# Side-chain replacements in a minibinder against a sugar phosphate isomerase/epimerase

The target was a sugar phosphate isomerase/epimerase from the Terrabacteria group.

Target sequence: MKKAINAWSVPGGISFETMFQQIAAAGFDGVELNLDADDSSSHSLTMATSAAQLVQIRELAKATGLTICSVSTSLYGSNPLGSRDPAMREKGKGIVRRQLELASALGADGILVVPGGLDQDTTLLQAHENAFNALSSLTSEIKASKLLVGLENVWNGFFMSPFDMVSFLDALDCPSIGAYFDVGNVAVHSEPDHWIEILGGRIVKVHVKDFLRSHGLYSGWFVNLLEGSIHWDKVMESLRTAGYDGYLTAELSAMPHSPTYLYQITSSALDILLQAA

Starting binder sequence: MFFFFFFSFGLERLMDRFERFLEQMLRQAQRDLEDADGDDDAAYLEELIYQLRRQLRAIRGYKQAYREARRRRRR

Predicted complex (target, then binder):
């Protein structure tokens, strides 16, 4: 397993070039980039990022020895694949296609997709059926891209147990679509190693963050790696047993006034996790 | 709390290096706080010192658990 960091852990005013240099200097193997709204940050990809800009970004990462390992996004919240609104679902499918295009141009091997659509007017059954149908309609394009699509477990109520993810992924029946497993998101309400055991070989990518429980389930906050309640030794053993050998990609809150401290502590914590496994 | 550790010189050395790094960063941040001009610079350094102390407690806890588990395994 290798170590990476998501670009949302980097303050928004830092350029791609400076970000890659600082992340590489901290000892990461990879970086996850993000498709964000226009003008979100100096290191955001957008729907408008040109092919020439993507060549430049890829060359900047290559110059530091970093791999751009995946493309995530903040755009599904406004355009969920599970929406009752057909126009929002089509925009969500457009986001998937743009992520595939960006990942291919940047030399990444996969993308992060958040299925959703739960809101005041959309039931779990409706959101599940709508997201399933949207993703099913994309399976031929995903296979043709030769990229992995990881569906992330977020704390939005869409995937409440690992059995929900297993059921959804197996019904899609697409080997290019698996779980983008987020350890910290599960720790809000359950044990991450229990999820890893059940998901097994369906895990194609992993996000890591820590969660400090205060008074039991659904009570606490996300913290830096090793500062929380997660049993990382059990998590790492479960990942190895599942046969996972990809990146551990940290997704942490940026420290605008001490960014290089965050990179160093995260890189060091990941070294400890990788050696403890 | 029970941990499953791989007991190796490499793991203990990594934890020791990380603790020393944090201790050095804490001493530097404390010195910088003594020299800070203005309330905004001092507030940023106080937040950094708080974060450093949290991470130090965390790594020291992991080291203690590792050493305790190692003693039990030697029997």

All structures and binding effects described here are model predictions, and experiments might show something different.

## Trial 1: Q55H

The replacement Q55H was predicted to be severely damaging. In the starting design, Q55 on the binder's second helix donated a hydrogen bond to the backbone of target L225 and rested against target E227. With histidine there, the model could not place the binder reliably. The more rigid ring may have been unable to reproduce that bond in this setting. The starting design remained the baseline.

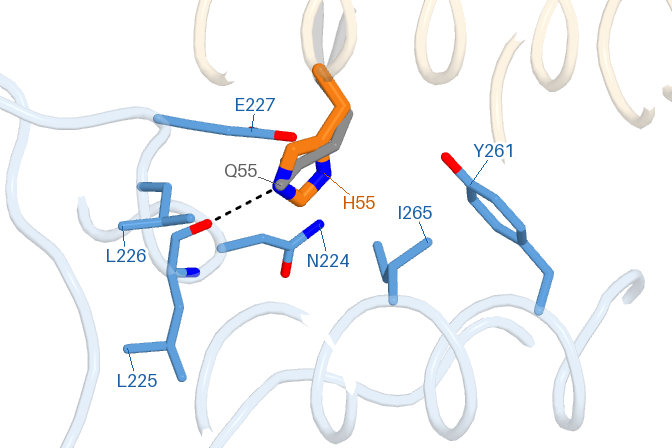
Q55H near target L225, L226 and E227, with the old side chain in gray, the new one in orange and target residues in blue. These views use one predicted model apiece and draw its polar contacts as dashes; some don't hold up in repeat predictions, and the text doesn't count them.

## Trial 2: F21Y+Y62S

With F21Y+Y62S, the binder was far less likely to bind, by the model. F21 on the first helix had lain against target Q264, and Y62 on the second against target L226. One replacement added a hydroxyl to a contacting ring, while the other removed a ring altogether. No dependable binding arrangement emerged, and either change could have been responsible. Neither was kept.

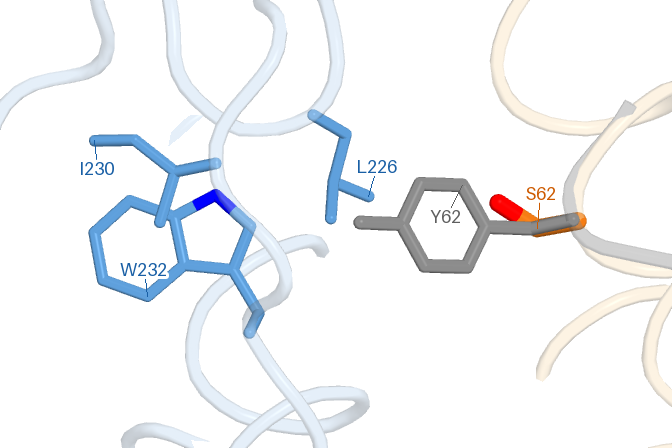
Y62S near target L226, I230 and W232, with the variant laid onto the baseline's pose.

## Trial 3: L11R

L11R was predicted to be advantageous. Leucine at this first-helix position had touched target I272 and Q275. Arginine preserved those contacts, reached target A276 and formed a salt bridge with target D233. Its hydrocarbon stem can pack much as leucine does while its positive tip extends to a carboxylate, which probably explains the gain.

Nearby, binder Y62 gained a hydrogen bond to target D233 and contact with target I272. Binder M1 lost its contact with target H231, and binder F3 and F4 lost theirs with target D233. This variant became the baseline.

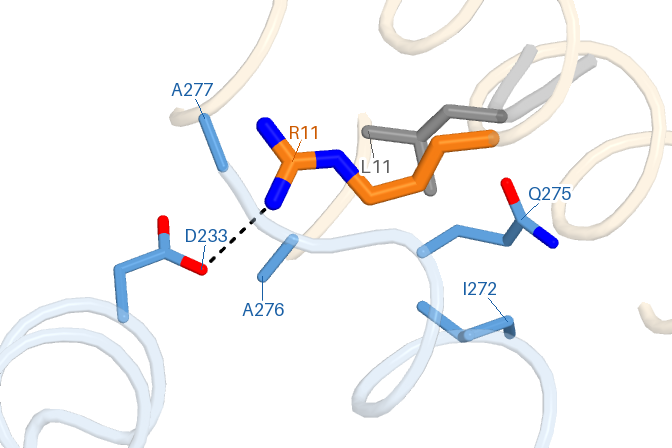
L11R beside target D233, I272, Q275 and A276.

## Trial 4: R11Q+F18N+Y62F

The combination R11Q+F18N+Y62F was expected to hurt badly. Glutamine lacked the charge with which binder R11 had paired with target D233, and phenylalanine lacked the hydroxyl with which binder Y62 had bonded to the same residue. Asparagine also offered much less surface than binder F18, which had covered target I265, S268 and I272. The modelled complex became too uncertain to interpret, and no single loss could be blamed. The baseline stood.

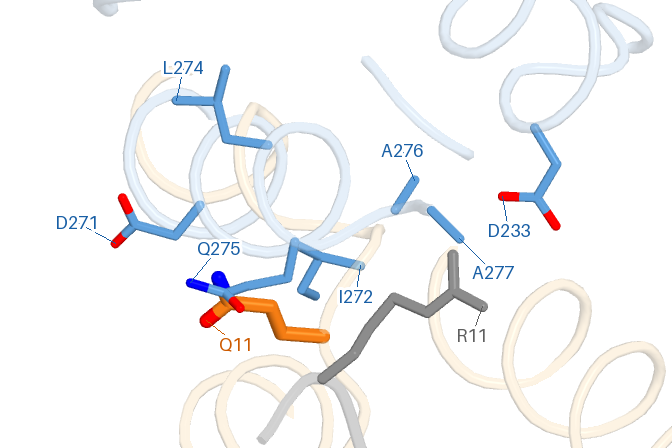
R11Q near target D233, I272 and Q275, with the variant superimposed on the baseline's pose.

## Trial 5: G10R+F18H+L48F

G10R+F18H+L48F made the design more likely to bind, by the model. On the binder's first helix, G10 had made no lasting contact, whereas R10 lay against target Q275. H18 retained the phenylalanine's contacts with target I265, S268 and I272, added A269 and formed a hydrogen bond with S268. A ring with polar nitrogens seems well suited to a serine among nonpolar neighbours.

On the second helix, L48 had touched only target Y261, while the broader F48 also reached target M255 and S258. Binder F21 gained contacts with target Y261 and I265, and binder L22 with I265. In exchange, binder Q51 lost its contacts with target M255 and Y261, and binder R54 lost some packing against target E227. All three replacements entered the baseline, their individual contributions unresolved.

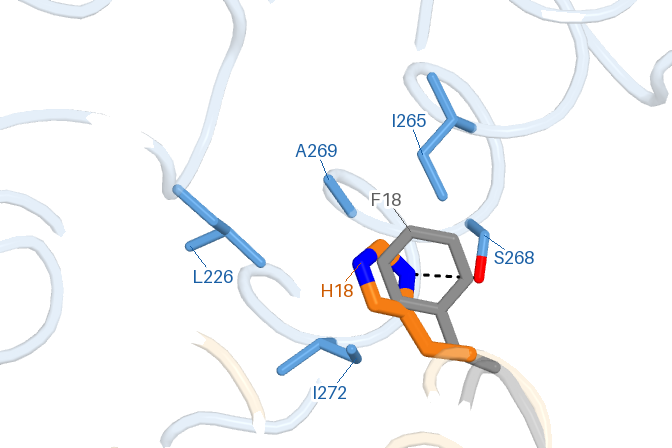
F18H among target I265, S268, A269 and I272.

## Trial 6: F7N+Q55H

F7N+Q55H was predicted to be strongly advantageous. Binder position 7 only grazed target Q275, both before and after the change. By this stage, binder Q55 was hydrogen-bonded to target E227 and Y261. H55 gave up the bond to Y261 but kept the bond and packing with E227 and added contacts with target L226 and I265. Binder R54 also came to rest on target L212.

Q55H alone had been predicted to be very damaging in trial 1, so its effect apparently depended on the rest of the binder. The intervening replacements may have created a setting that suited the ring, or F7N may have contributed in a way the contacts did not reveal. Both replacements were carried forward.

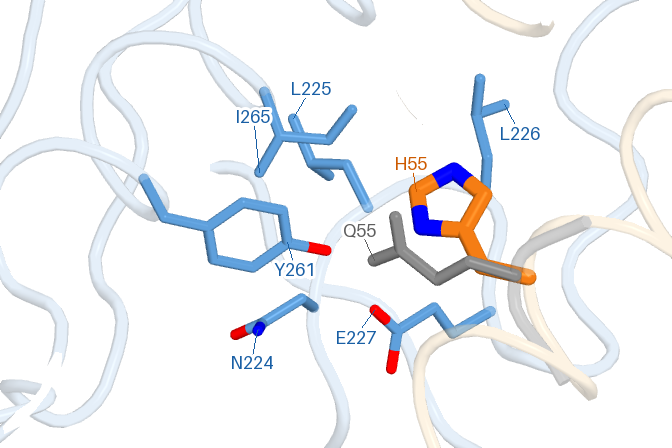
Q55H beside target L226, E227, Y261 and I265.

## Trial 7: L14Y

The model predicted L14Y to be highly damaging. L14, on the binder's first helix, had fitted against target D271 and Q275, and the tyrosine variant found no convincing position on the target. Although those neighbours are polar, the long, rigid ring may have needed more room than the site allowed. Leucine was retained.

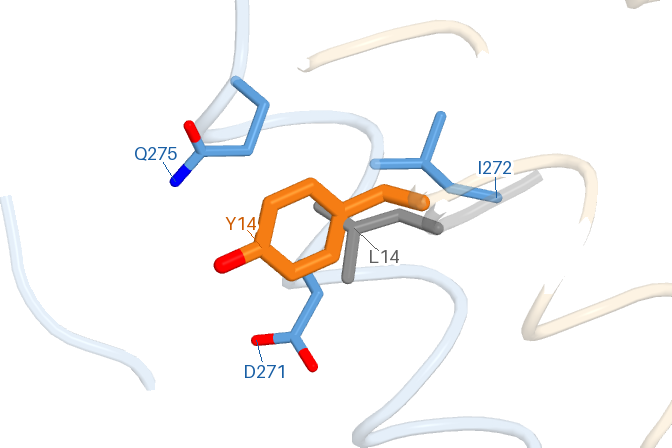
L14Y near target D271, I272 and Q275.

## Trial 8: K63M+R74L

K63M+R74L was predicted to be tolerated, with little change either way. Neither second-helix position made steady contact with the target before or after replacement. Exchanging these positive side chains for nonpolar ones thus left the interface without an evident gain or loss, and the baseline was unchanged.

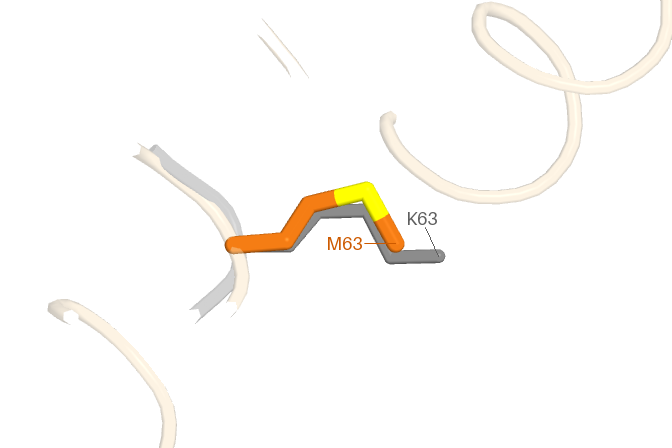
K63M, with no target residue close enough to be drawn.

## Trial 9: R54F

R54F was expected to hurt greatly. On the binder's second helix, R54 had both packed against target L212 and formed a salt bridge with target E227. Phenylalanine could in principle pack against a leucine, but it cannot pair with a glutamate. The variant yielded no trustworthy complex, suggesting that this site needed arginine's charge or flexible reach. R54 stayed in the baseline.

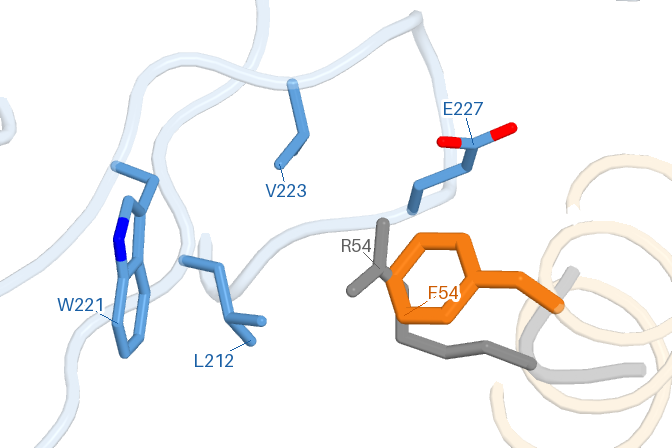
R54F near target L212, W221, V223 and E227.

## Trial 10: R31Q

By the model, R31Q left the design about as likely to bind as before. Neither arginine nor glutamine at this first-helix position engaged the target consistently. Unlike the charge on binder R54, this one had no steady partner across the interface, which probably made it dispensable. The replacement was not adopted.

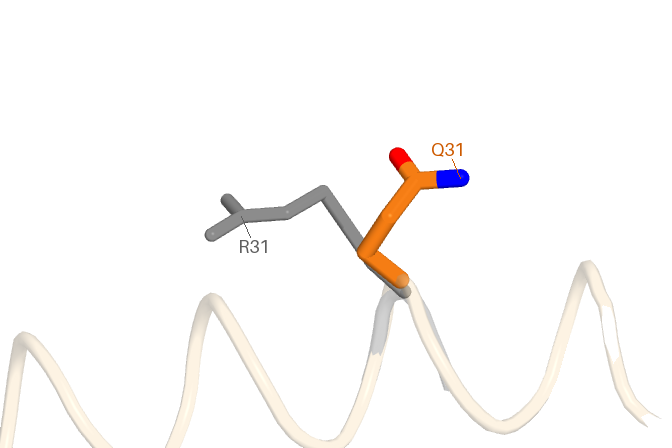
R31Q, with no target residue near enough to show.

## Trial 11: R11T+Y44A

The pair R11T+Y44A was predicted to be damaging. Binder T11 formed a hydrogen bond with the backbone of target Q275, but arginine's salt bridge to target D233 was gone. On the second helix, A44 still touched target H257 but lacked tyrosine's hydrogen bond to target S258.

Binder L14 gained contact with target I272, and binder F48 with target S258, while binder R54 and H55 drew away from target L212 and L226, respectively. The new contacts apparently did not make up for the lost ones, though the cost could not be divided between the replacements. The baseline was kept.

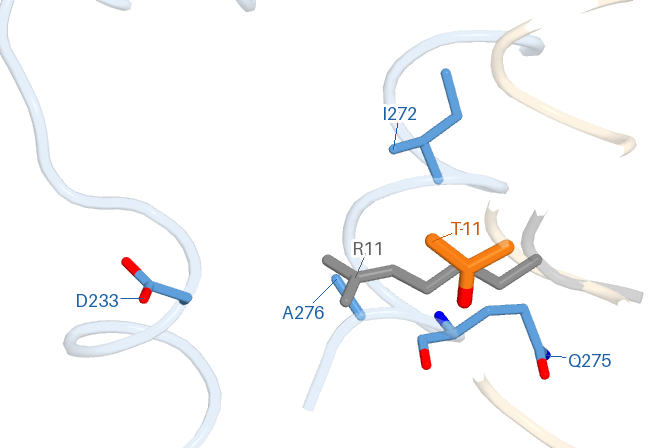
R11T near target D233, Q275 and A276.

## Trial 12: I59F+A69R

I59F+A69R was expected neither to help nor to hurt appreciably. On the binder's second helix, I59 had only brushed target L226 and I272, and the larger F59 packed against both. R69 formed a salt bridge with target D233, where alanine had made no steady contact. Binder A58 and Y62 gained contacts with target E227 and I272, respectively, while binder H55 lost its contact with target L226. Despite these additions, the pair offered no clear predicted benefit and was set aside.

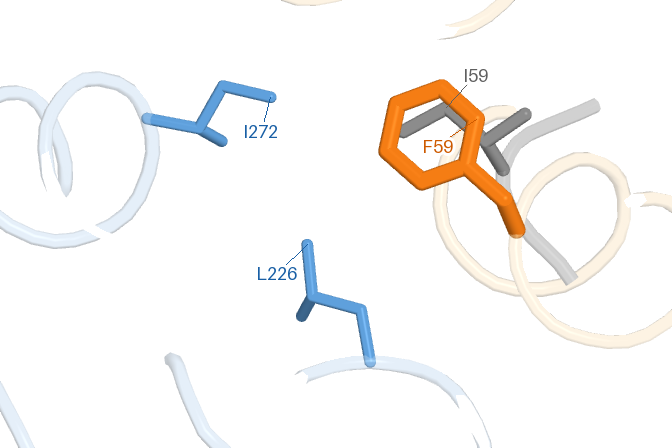
I59F beside target L226 and I272.

## Trial 13: R53E+A69R

The model predicted that R53E+A69R would be tolerated, with no real gain. Binder position 53 had no steady target contact with either charge. Binder R69 again paired with target D233, which in the baseline was already engaged by binder R11 and Y62. A further partner for that carboxylate may have had little to add. Neither replacement was retained.

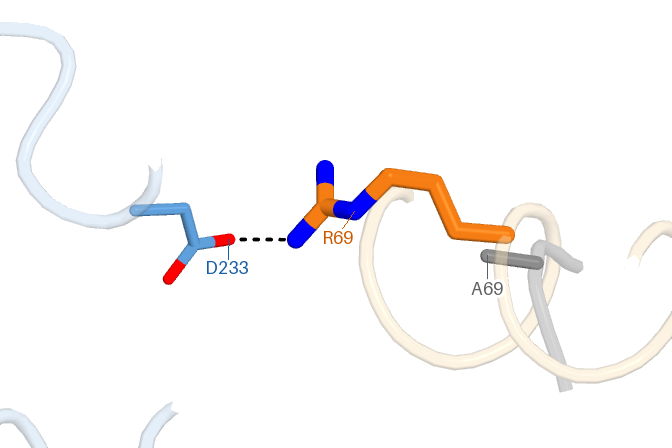
A69R beside target D233.

## Trial 14: M25E

M25E was also predicted to be tolerated. On the binder's first helix, glutamate lay against target Y261 as methionine had, and binder F48 gained contact with target S258. The methylene groups of glutamate may have supplied enough packing while its charge faced solvent. With no clear advantage, the baseline kept methionine.

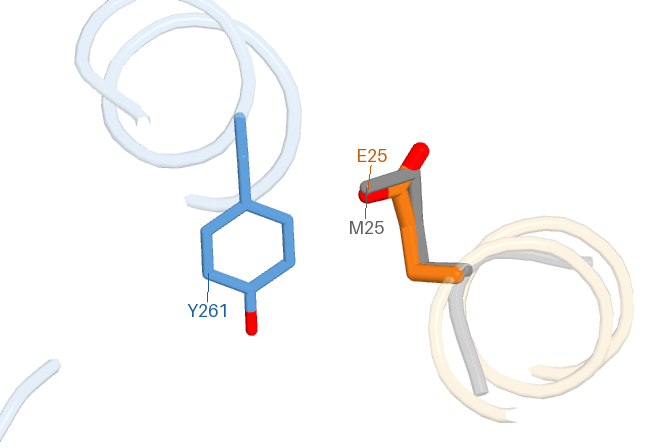
M25E beside target Y261.

## Trial 15: F48M+A58L

A binder carrying F48M+A58L was much less likely to bind, by the model. Binder F48 had rested on target M255 and Y261, and binder A58 had lightly touched target L226. The variant could not be positioned with confidence. Methionine may have lacked the ring's broad surface, or leucine may have crowded the target's loop. Since the starting design had managed with a nonaromatic leucine at position 48, a ring there was not an absolute requirement. Both replacements were dropped.

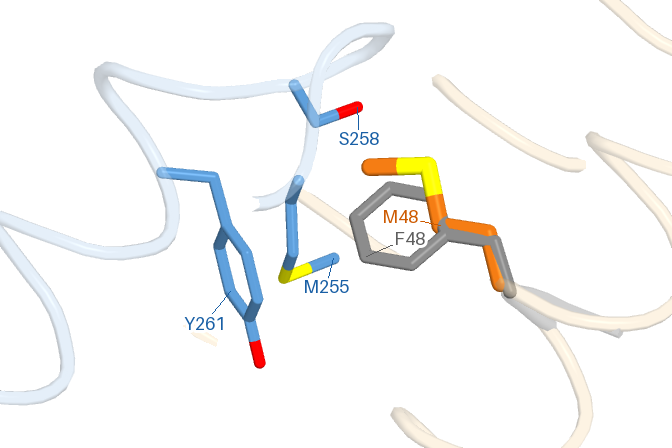
F48M near target M255, S258 and Y261, with the variant laid onto the baseline's pose.

## Trial 16: F3E+I59F+A69R

F3E+I59F+A69R was predicted to be tolerated, leaving the design about level with the baseline. Binder position 3 made no steady contact as either residue. Binder F59 again packed on target L226 and I272, and binder A58 and Y62 gained the same contacts as in trial 12. This time binder R69 merely grazed target D233, suggesting that its salt bridge formed inconsistently. The baseline did not change.

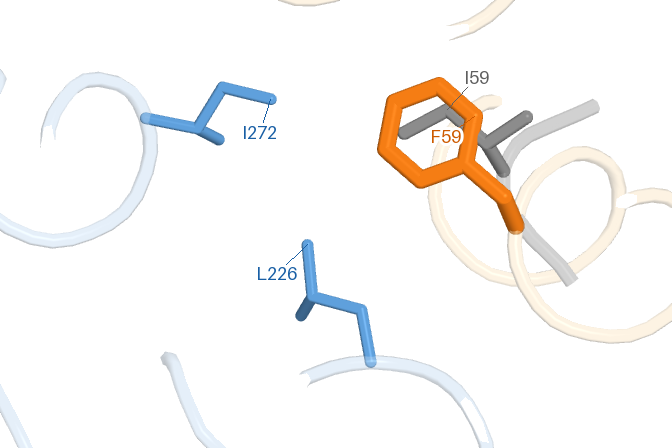
I59F next to target L226 and I272.

## Trial 17: L14W+M15Y+L52K

L14W+M15Y+L52K was expected to hurt severely. Binder L14 had packed on target D271 and Q275, binder M15 on target I272, and binder L52 on target Y261. The replacements put bulky rings at the first two sites and a charge at the third, and no reliable complex resulted. Crowding at position 14 would agree with trial 7, but the other replacements could also have contributed. None was kept.

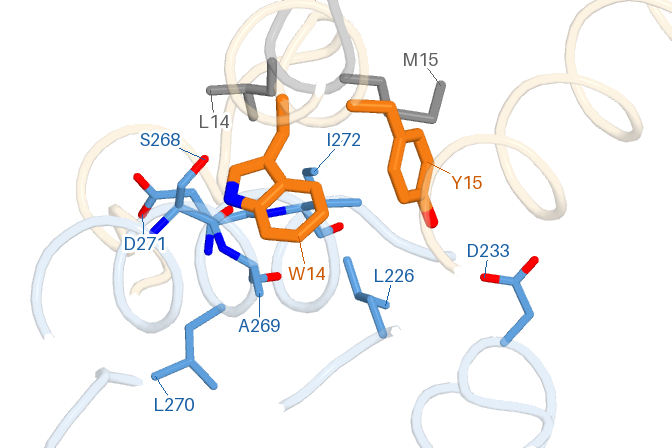
L14W and M15Y near target S268, D271 and I272, with the variant superimposed on the baseline's pose.

## The final design and what the target favors

The best design was the baseline established in trial 6, carrying F7N+G10R+L11R+F18H+L48F+Q55H. By the model, it was far more likely to bind than the starting design, and its interface was predicted with confidence.

Final binder sequence: MFFFFFNSFRRERLMDRHERFLEQMLRQAQRDLEDADGDDDAAYLEEFIYQLRRHLRAIRGYKQAYREARRRRRR

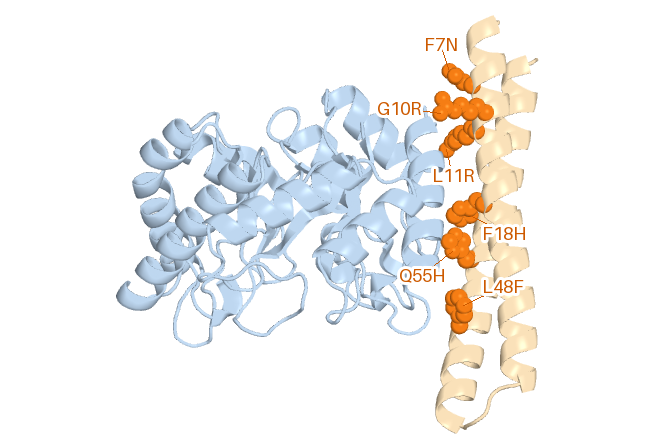
The final complex, with the target in pale blue, the binder in pale orange and the side chains that differ from the start as orange spheres.

The predictions favored nonpolar packing along the target's helical surface, with positive partners for nearby acidic residues. Binder R11 paired with target D233, and binder R54 with target E227. These had the clearest support, since introducing the first alone was predicted to help and replacing the second alone to hurt. Binder Y62 added a hydrogen bond to target D233.

Between those sites, the favored design placed polar rings on partly nonpolar surfaces: binder H18 at target S268, I265 and I272, and binder H55 at target E227, L226 and I265. Both arrived with other replacements, and H55 was unfavorable in the starting design. Binder F21, L22, M25, F48 and L52 gathered around target Y261, although position 25 also accepted glutamate. Binder L14 and M15 supplied medium-sized nonpolar side chains against target D271, I272 and Q275, with binder R10 also lying on Q275. Binder Y44 offered a ring to target H257 and a hydroxyl to target S258.

The predictions argued against large aromatic residues at binder position 14 and, in the variants tried, against giving up the arginines at 11 and 54. They showed no clear reward for a ring at 59, another arginine near target D233, or the replacements tried away from the interface.